# Antibody edits against a YjbQ family protein

The target is a YjbQ family protein from an Omnitrophica bacterium.

Target sequence: MEIIIKRLNYSTKGTNDLIDISSDVQSELNKLKITEGLVNIFVVGSTAAITMFEYESGLISDIRQVYENIAPEKKHYLHNETWNDANGFSHIRSALQGQGLSVPFQNSKLLSGTWQQIVLAEFDTRPRQRDLVLTFIGQ

Starting antibody Fv, numbered sequentially along each chain: VH: QVHLQQSGAELMKPGASVKISCKATGYTITDYYTEWVKQRPGHGLEWLGEIQARYDFIHYNEKFKGKATFTTDTSSNTAYMQLSSLTSEDSAVYYCSRNDGWLGMDYWGQGTSVTVSS VL: DIVMTQATPSIPVTPGESVSISCRSNKSVLDDEGDTALYWFLQRPGQSPRLLIFRVSNRYSGVPDRFSGSGSGTAFTLRISRVEAADVGIYFCLQAVGANWTFGAGTKLELK

Backbone model:
């Protein structure tokens, strides 16, 4: 049983930038000698999230609308007063969605379904550099 | 091609108000923060604050609250700054700038000179 | 407010020399994600400021590789190797954290 940590970095474009990272995660797995186990995918930040959904333009549009319904961009948030910025909604969306998830793998392949893309969600009001930590646990 | 075109020089009397425009081309003004910066000889650069209409967000440097007012007209893709109750201390060159957030203030207008007669 | 200090107001240089410009803050310049919001600008005579370095050490597009930024904590440096006549002007650092962003007073680079 081994633990292997890999890192990825993404340049994001600000609010509702939803990036399919599935191929990059699989590419990092392909470089490893371990062939079965679990990968945890974690974004380092309080205004971004990791999720899975079908990476298809209609669903992307629908999911953006759900994020707006849950935590609107133009609502007043008490957090905005702490940093004198507009990103209270960004923190809420991140907290509700979650900053990481785990995917099993076997035979050097992620066991995600055909329509389960791993997605980095950017919620902040400005472009960011996002560091992802991939923790592979297996054999 | 990203460009910020500011309105021309202004000669003003004390106590008047002036409104400076900053027209953006090559990008949509609500996609970025707009910063306002003041430059006087001998006083360097002073940040006046920023506006982002997408989030209904305006933040003023505390020193300039009540002096400066920022607005955005999305239909003309133009940001504005109004200076009220002008004094000789307001004589300066004023810049608008686009702020990417990560890159910072990557494009600047050409500057607008405001001169307040004594 | 965060005070940005550029201790050297003017540096005379000969073309081909290397020069370093210092900028210090009295407080942390970390943003709400823990990233350093420190920037360098050049203003040539009669021109608007121009972005050179963003986020401490990243060179903006079109800026020659003889410009480099470094630093951490509260101390930051802009280095210019092989100075050219076109590098003459005033160099400002900026912190972009919190309620009031502040520039350093500037460091003028001028030919001997």
């Amino acid at each position: 049983m081994e633990i292997i940590i890999k890192r990825l970095n993404y340049s994001t474009k600000g609010t509702n930038d939803l990036i399919d990272i599935s191929s990059d995660v699989q590419s990092e797995l392909n470089k490893l000698k371990i062939t079965e186990g679990l990968v945890n995918i974690f974004v380092v930040g309080s205004t971004a999230a990791i999720t899975m959904f079908e990476y298809e333009s209609g669903l992307i549009s629908d999911i953006r609308q759900v994020y707006e319904n849950i935590a609107p961009e133009k609502k007043h948030y008490l957090h905005n007063e702490t940093w004198n910025d507009a990103n209270g909604f960004s923190h809420i969306r991140s907290a509700l969605q979650g900053q990481g998830l785990s995917v099993p793998f076997q035979n050097s392949k992620l066991l995600s379904g055909t329509w389960q893309q791993i997605v980095l969600a950017e919620f902040d009001t400005r472009p960011r550099q996002r560091d992802l930590v991939l923790t592979f646990i297996g054999q | 091609q990203v460009h910020l075109q500011q309105s021309g020089a202004e000669l003003m009397k004390p106590g008047a108000s002036v409104k400076i425009s900053c027209k953006a081309t090559g990008y949509t003004i609500t996609d970025y923060y707009t910063e306002w910066v003041k430059q006087r000889p001998g006083h360097g650069l002073e940040w006046l604050g920023e506006i982002q209409a997408r989030y209904d967000f305006i933040h003023y440097n505390e020193k300039f609250k009540g002096k400066a007012t920022f607005t955005t007209d999305t239909s003309s893709n133009t940001a504005y700054m109004q200076l009220s109750s002008l004094t000789s201390e307001d004589s300066a060159v004023y810049y608008c700038s686009r702020n990417d957030g990560w890159l910072g203030m990557d494009y600047w207008g050409q500057g607008t000179s405001v001169t307040v007669s004594s | 407010d965060i005070v940005m200090t550029q201790a050297t107001p003017s540096i005379p240089v000969t073309p081909g020399e290397s020069v370093s410009i210092s900028c210090r803050s009295n407080k942390s310049v970390l943003d709400d994600e823990g990233d350093t919001a420190l920037y360098w600008f050049l203003q040539r005579p009669g021109q608007s400021p121009r972005l050179l370095i963003f986020r401490v050490s990243n060179r903006y597009s079109g800026v020659p590789d003889r410009f480099s930024g470094s630093g951490s904590g509260t101390a930051f440096t802009l280095r210019i190797s092989r100075v050219e006549a076109a590098d003459v002007g005033i160099y400002f650092c900026l912190q972009a954290v919190g309620a009031n962003w502040t520039f350093g007073a500037g460091t003028k680079l001028e030919l001997k």

All structures here are computed, so every effect on binding is a prediction rather than a measurement.

## The VH loops

VH R54, in CDR-H2, forms a salt bridge with target E73 and rests against target T15. Would I regret ordering R54→K, binding-wise?

Prediction: Probably; binding gets far worse, and the starting design remains the incumbent. The variant has no reliable bound pose. Lysine keeps the charge, so arginine's longer reach or broad, hydrogen-bonding tip may be what matters.

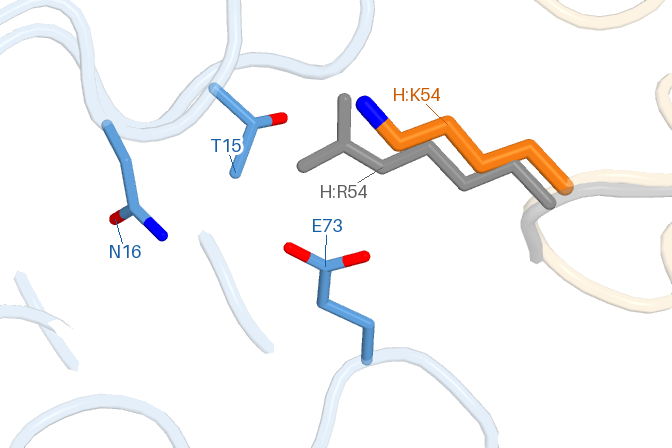
VH R54→K near target T15, N16 and E73, with the old side chain gray, the new one orange and target residues blue. Here and below, any dashes link polar atoms that lie close in one sampled model; the text goes by what most predictions agree on, which may be fewer bonds.

VH D56 lies against target K74. In CDR-H3, VH D100 contacts target P127, and VH G101 grazes target R126 and P127. Is D56→A with D100→E and G101→V a gain, a loss or neutral?

Prediction: A large loss, with no dependable model of the complex. Removing an acid beside a lysine could hurt, as could stiffening a loop by replacing glycine, but this variant cannot separate the causes.

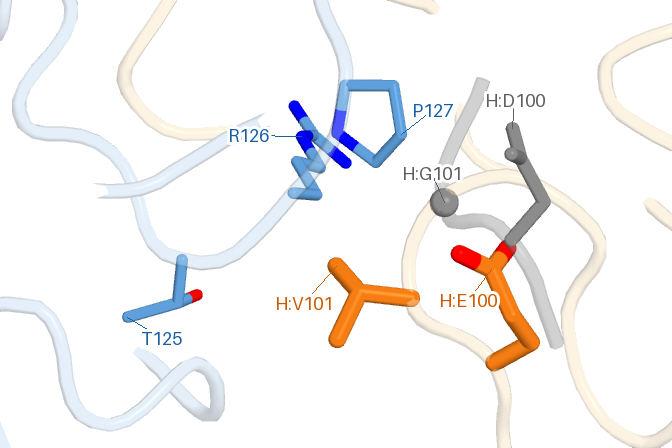
VH G101→V and D100→E beside target T125, R126 and P127.

VH Y55 hydrogen-bonds to target T15 and nestles against target E73, A86, F89 and T125. VH W102 leans on target Q129, while VH I29 makes no lasting contact. Could you say whether I29→L, Y55→I and W102→E together are favourable?

Prediction: No, strongly unfavourable. The antibody finds no convincing placement. Losing two aromatic rings plausibly strips away packing surface, though no single edit can be blamed.

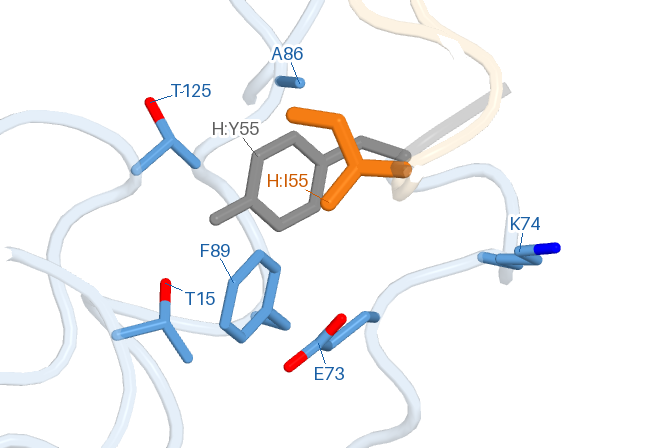
VH Y55→I, laid onto the earlier design's pose, among target T15, E73, K74, A86, F89 and T125.

## CDR-L1 and the VH tyrosines

VL D32, in CDR-L1, touches target W83 and hydrogen-bonds to target N87, close to the acidic target residues D85 and D124. How would you characterise the impact of D32→H on the bound state?

Prediction: The bound state is stabilised, and this variant becomes the incumbent. Histidine keeps the W83 and N87 contacts and adds a hydrogen bond to D124, while VH W102 gains contact with target R128. The likely benefit is that a hydrogen-bond donor replaces a charge repelled by its neighbours.

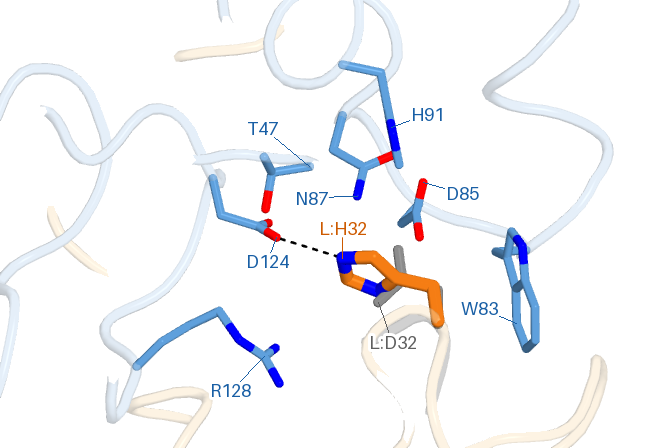
VL D32→H among target T47, W83, D85, N87, H91, D124 and R128.

VH Y33, in CDR-H1, hydrogen-bonds to target T125 and lies against both it and target R126. VH D56 contacts target K74, and VL L30 just brushes target W83. Does combining VH Y33→N, VH D56→G and VL L30→K enhance affinity over the incumbent?

Prediction: No, affinity is greatly diminished, and the pose becomes uncertain. Asparagine may be too short to replace the tyrosine, but either accompanying edit could also contribute.

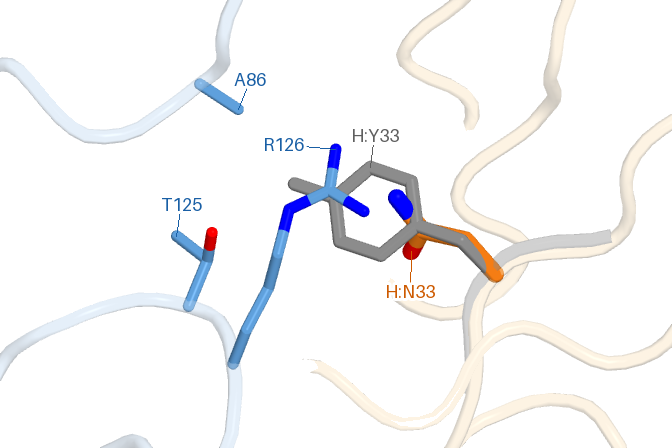
VH Y33→N, overlaid on the earlier design's pose, with target A86, T125 and R126.

VH Y55 sits among target T15, E73, A86, F89 and T125. VL D35 forms a salt bridge with target R128, and VL V97 has no persistent contact. Would I regret ordering VH Y55→N with VL D35→V and V97→A?

Prediction: Probably; binding is much weaker, and no trustworthy pose emerges. The variant gives up both a well-packed ring and a charge partner for R128, and either loss might be enough.

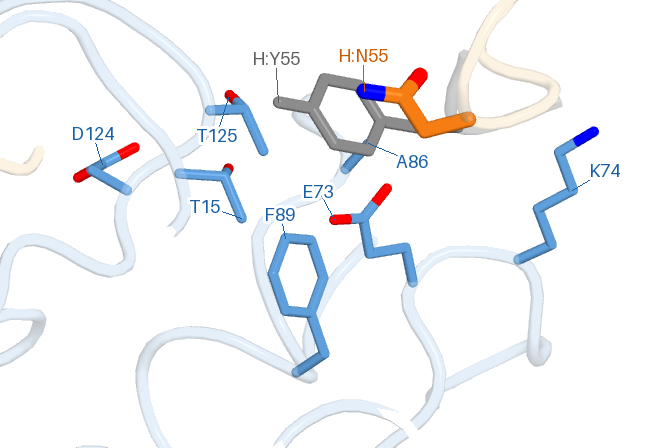
VH Y55→N, placed on the earlier design's pose, with target T15, E73, K74, A86, F89, D124 and T125.

## Around target R126

In the incumbent's CDR-H3, VH N99 only skims target R126, and VH D100 skims target R126 and P127. VL N58, in CDR-L2, makes no steady contact. Would you label VH N99→D, VH D100→T and VL N58→D together as gain, loss or neutral?

Prediction: Gain, and all three edits join VL H32 in the new incumbent. VH D99 forms a salt bridge with R126, VH T100 lightly touches P127, and VL D58 still has no steady partner. VH E35 also gains a salt bridge with R126, and VH W102 makes a backbone-to-backbone hydrogen bond with P127. Shifting the acid along the loop may help enclose the arginine, although no edit is tested alone.

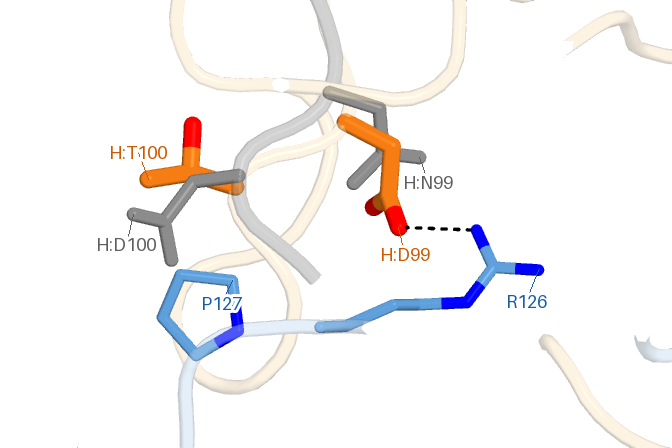
VH D100→T and N99→D beside target R126 and P127.

VH Y55 hydrogen-bonds to target T15 amid its packing contacts, and VH D99 pairs with target R126. VL H32 touches target W83 and bonds to target N87 and D124. Could you say whether VH Y55→F, VH D99→N and VL H32→D make a favourable combination?

Prediction: No, they are very unfavourable, leaving no credible bound arrangement. Phenylalanine lacks the hydroxyl, asparagine lacks the charge, and aspartate brings an acid back near D124. The penalty may be shared among them.

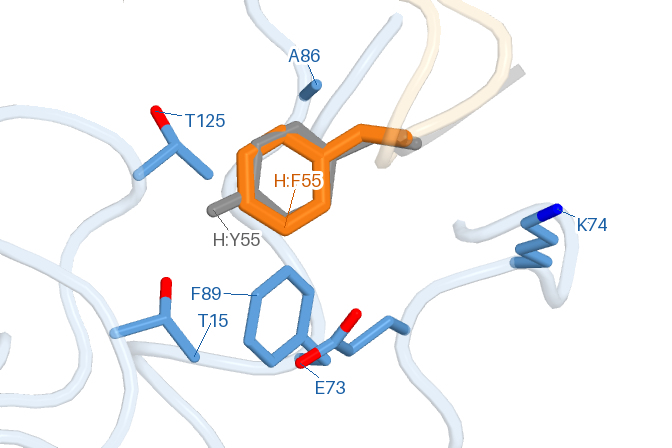
VH Y55→F surrounded by target T15, E73, K74, A86, F89 and T125.

## The VL loops

VL A99, in CDR-L3, makes only glancing contact with target N84. How does A99→T affect the bound state?

Prediction: The bound state is essentially unaltered, so the incumbent keeps alanine. Threonine rests more fully against N84, but the extra contact apparently adds little.

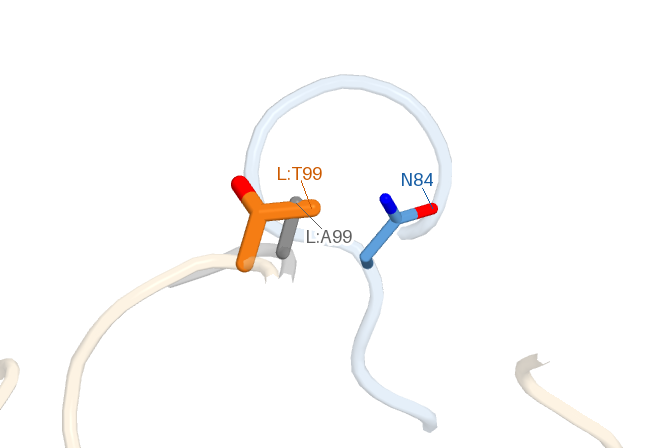
VL A99→T next to target N84.

VL E33 hydrogen-bonds to target S46 and T47, including their backbone, and forms a salt bridge with target R130. It also touches target G45 and R128, and lies near the like charge of target D124. Does E33→N show enhanced affinity over the incumbent?

Prediction: No, affinity is sharply diminished, and the model cannot settle on a pose. Shorter, neutral asparagine probably cannot serve both the loop and R130. Any relief of repulsion from D124 seems too small to compensate.

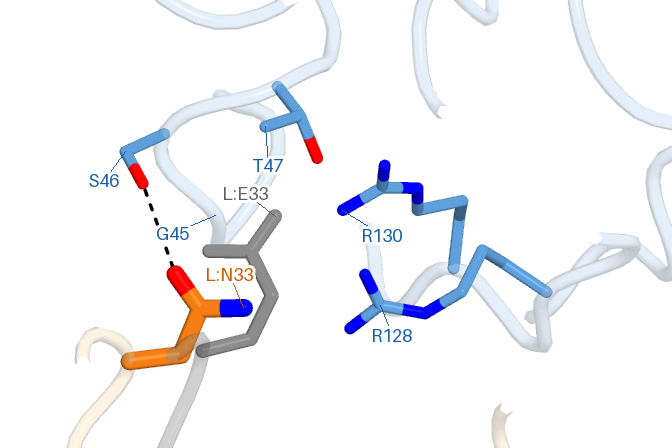
VL E33→N with target G45, S46, T47, R128 and R130.

## The target's loops and R128 strand

VH Y33 supplies a hydrogen bond to target T125 and a ring against target T125 and R126. Is Y33→I an order I would regret?

Prediction: Probably; binding falls steeply, with no well-defined complex. Isoleucine is hydrophobic, but it has neither the flat face nor the hydroxyl that this site appears to use.

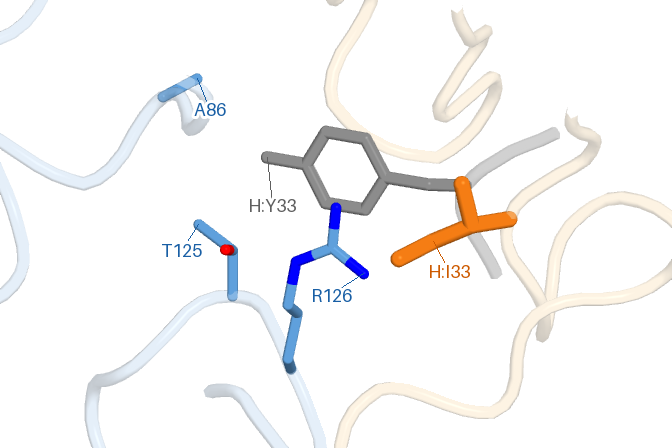
VH Y33→I near target A86, T125 and R126.

In the incumbent, VH R54 holds its salt bridge with target E73. Is R54→S a gain, a loss or neutral?

Prediction: A large loss, and the antibody's placement is unresolved. Serine has neither the charge nor the length for that bridge. Since lysine also fares badly, the site seems to need arginine's shape as well as its charge.

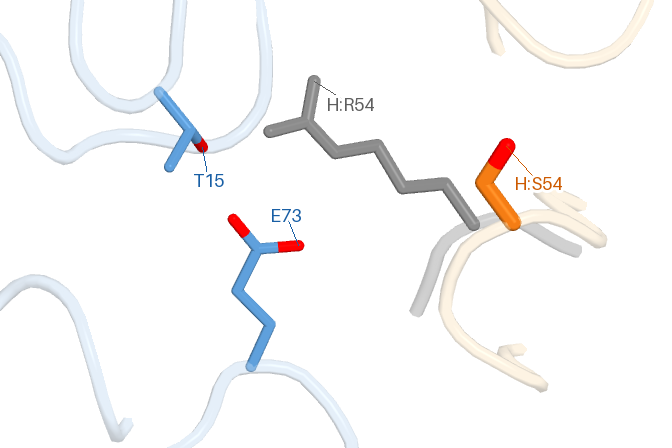
VH R54→S, superimposed on the earlier design's pose, with target T15 and E73.

VL D31 forms a salt bridge with target R128. Could you say whether D31→F is favourable for binding?

Prediction: No, it is highly unfavourable, and no reliable pose is found. Aromatic rings can stack on arginine, but here the bulky, uncharged side chain seems a poor substitute for the acid.

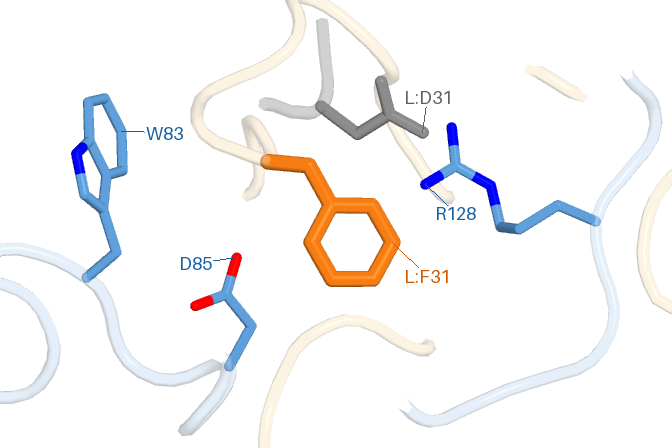
VL D31→F near target W83, D85 and R128.

VL H32 sits against target W83 and hydrogen-bonds to target N87 and D124. How would you characterise the effect of H32→D alone on the bound state?

Prediction: The bound state is destabilised, and histidine stays. Aspartate loses those contacts and, still near the negative D124, pairs with target R128. VL E33 also bridges to R128, and VH R54 regains contact with target T15. However, VL D31 loses its R128 salt bridge, VH W102 its R128 contact, and VL E33 its bond to the target T47 backbone.

The added acid seems to reshuffle the existing pairs at a net cost. The drop is milder than when VH Y55→F and D99→N accompany it, suggesting that at least one of those edits also hurts.

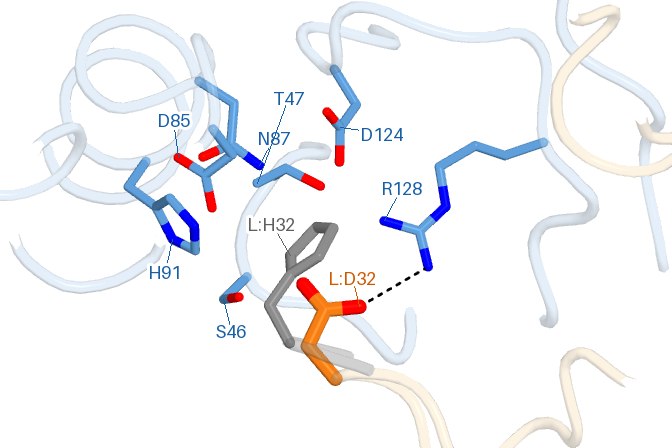
VL H32→D among target S46, T47, D85, N87, H91, D124 and R128.

VH Y33 lies along target T125 and R126, hydrogen-bonded to the threonine. Does Y33→L enhance affinity over the incumbent?

Prediction: No, affinity is heavily diminished, without a dependable pose. Leucine fares like isoleucine despite branching differently, which points to a need for the ring, the hydroxyl or both.

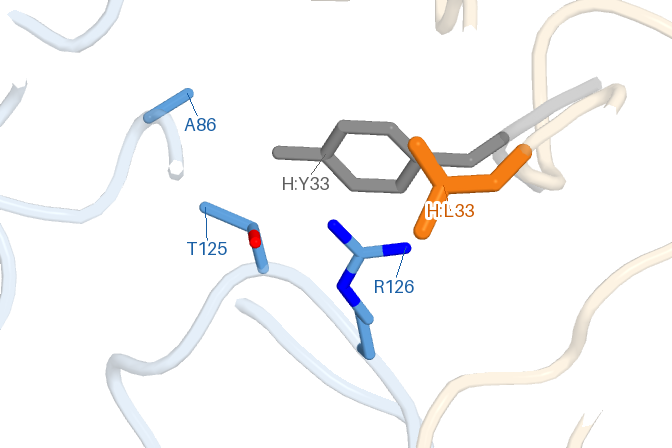
VH Y33→L, set onto the earlier design's pose, with target A86, T125 and R126.

## What the target wants

The best design carries VH N99→D, VH D100→T, VL D32→H and VL N58→D. It is predicted to bind far better than the start, with moderate confidence in the modelled interface.

Final sequence: VH: QVHLQQSGAELMKPGASVKISCKATGYTITDYYTEWVKQRPGHGLEWLGEIQARYDFIHYNEKFKGKATFTTDTSSNTAYMQLSSLTSEDSAVYYCSRDTGWLGMDYWGQGTSVTVSS VL: DIVMTQATPSIPVTPGESVSISCRSNKSVLDHEGDTALYWFLQRPGQSPRLLIFRVSDRYSGVPDRFSGSGSGTAFTLRISRVEAADVGIYFCLQAVGANWTFGAGTKLELK

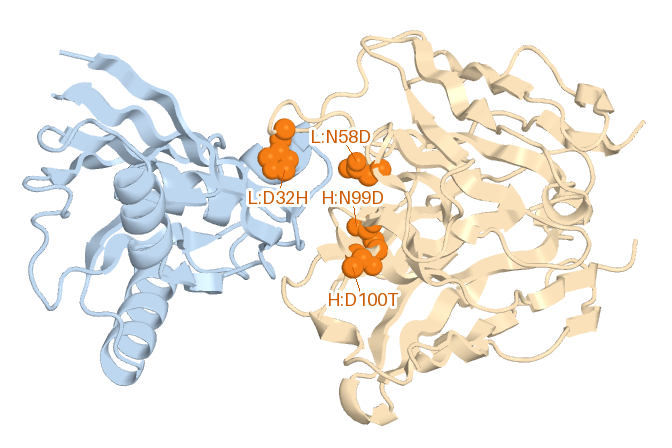
The whole final complex, with the target pale blue, the binder pale orange and side chains that differ from the start as orange spheres.

The predictions favour acids facing the target's arginines: VH E35, E50 and D99 around R126, VL D31 and D35 at R128, and VL E33 reaching R130 and the S46–T47 loop. Among these, single edits support VL D31 and E33 directly. Beside target W83, N87 and D124, the preference at VL position 32 is instead for histidine, a ring that can donate hydrogen bonds.

They also favour tyrosine at VH position 33 against target T125 and R126, and arginine at VH position 54 opposite target E73. VH Y55 and W102 look worth keeping for their packing and hydrogen bonds, though they are only changed alongside other residues. VL position 99 accepts alanine or threonine.

The predictions advise against aliphatic replacements for VH Y33, shorter side chains at VH R54, removing the charge from VL D31 or E33, and an acid at VL position 32.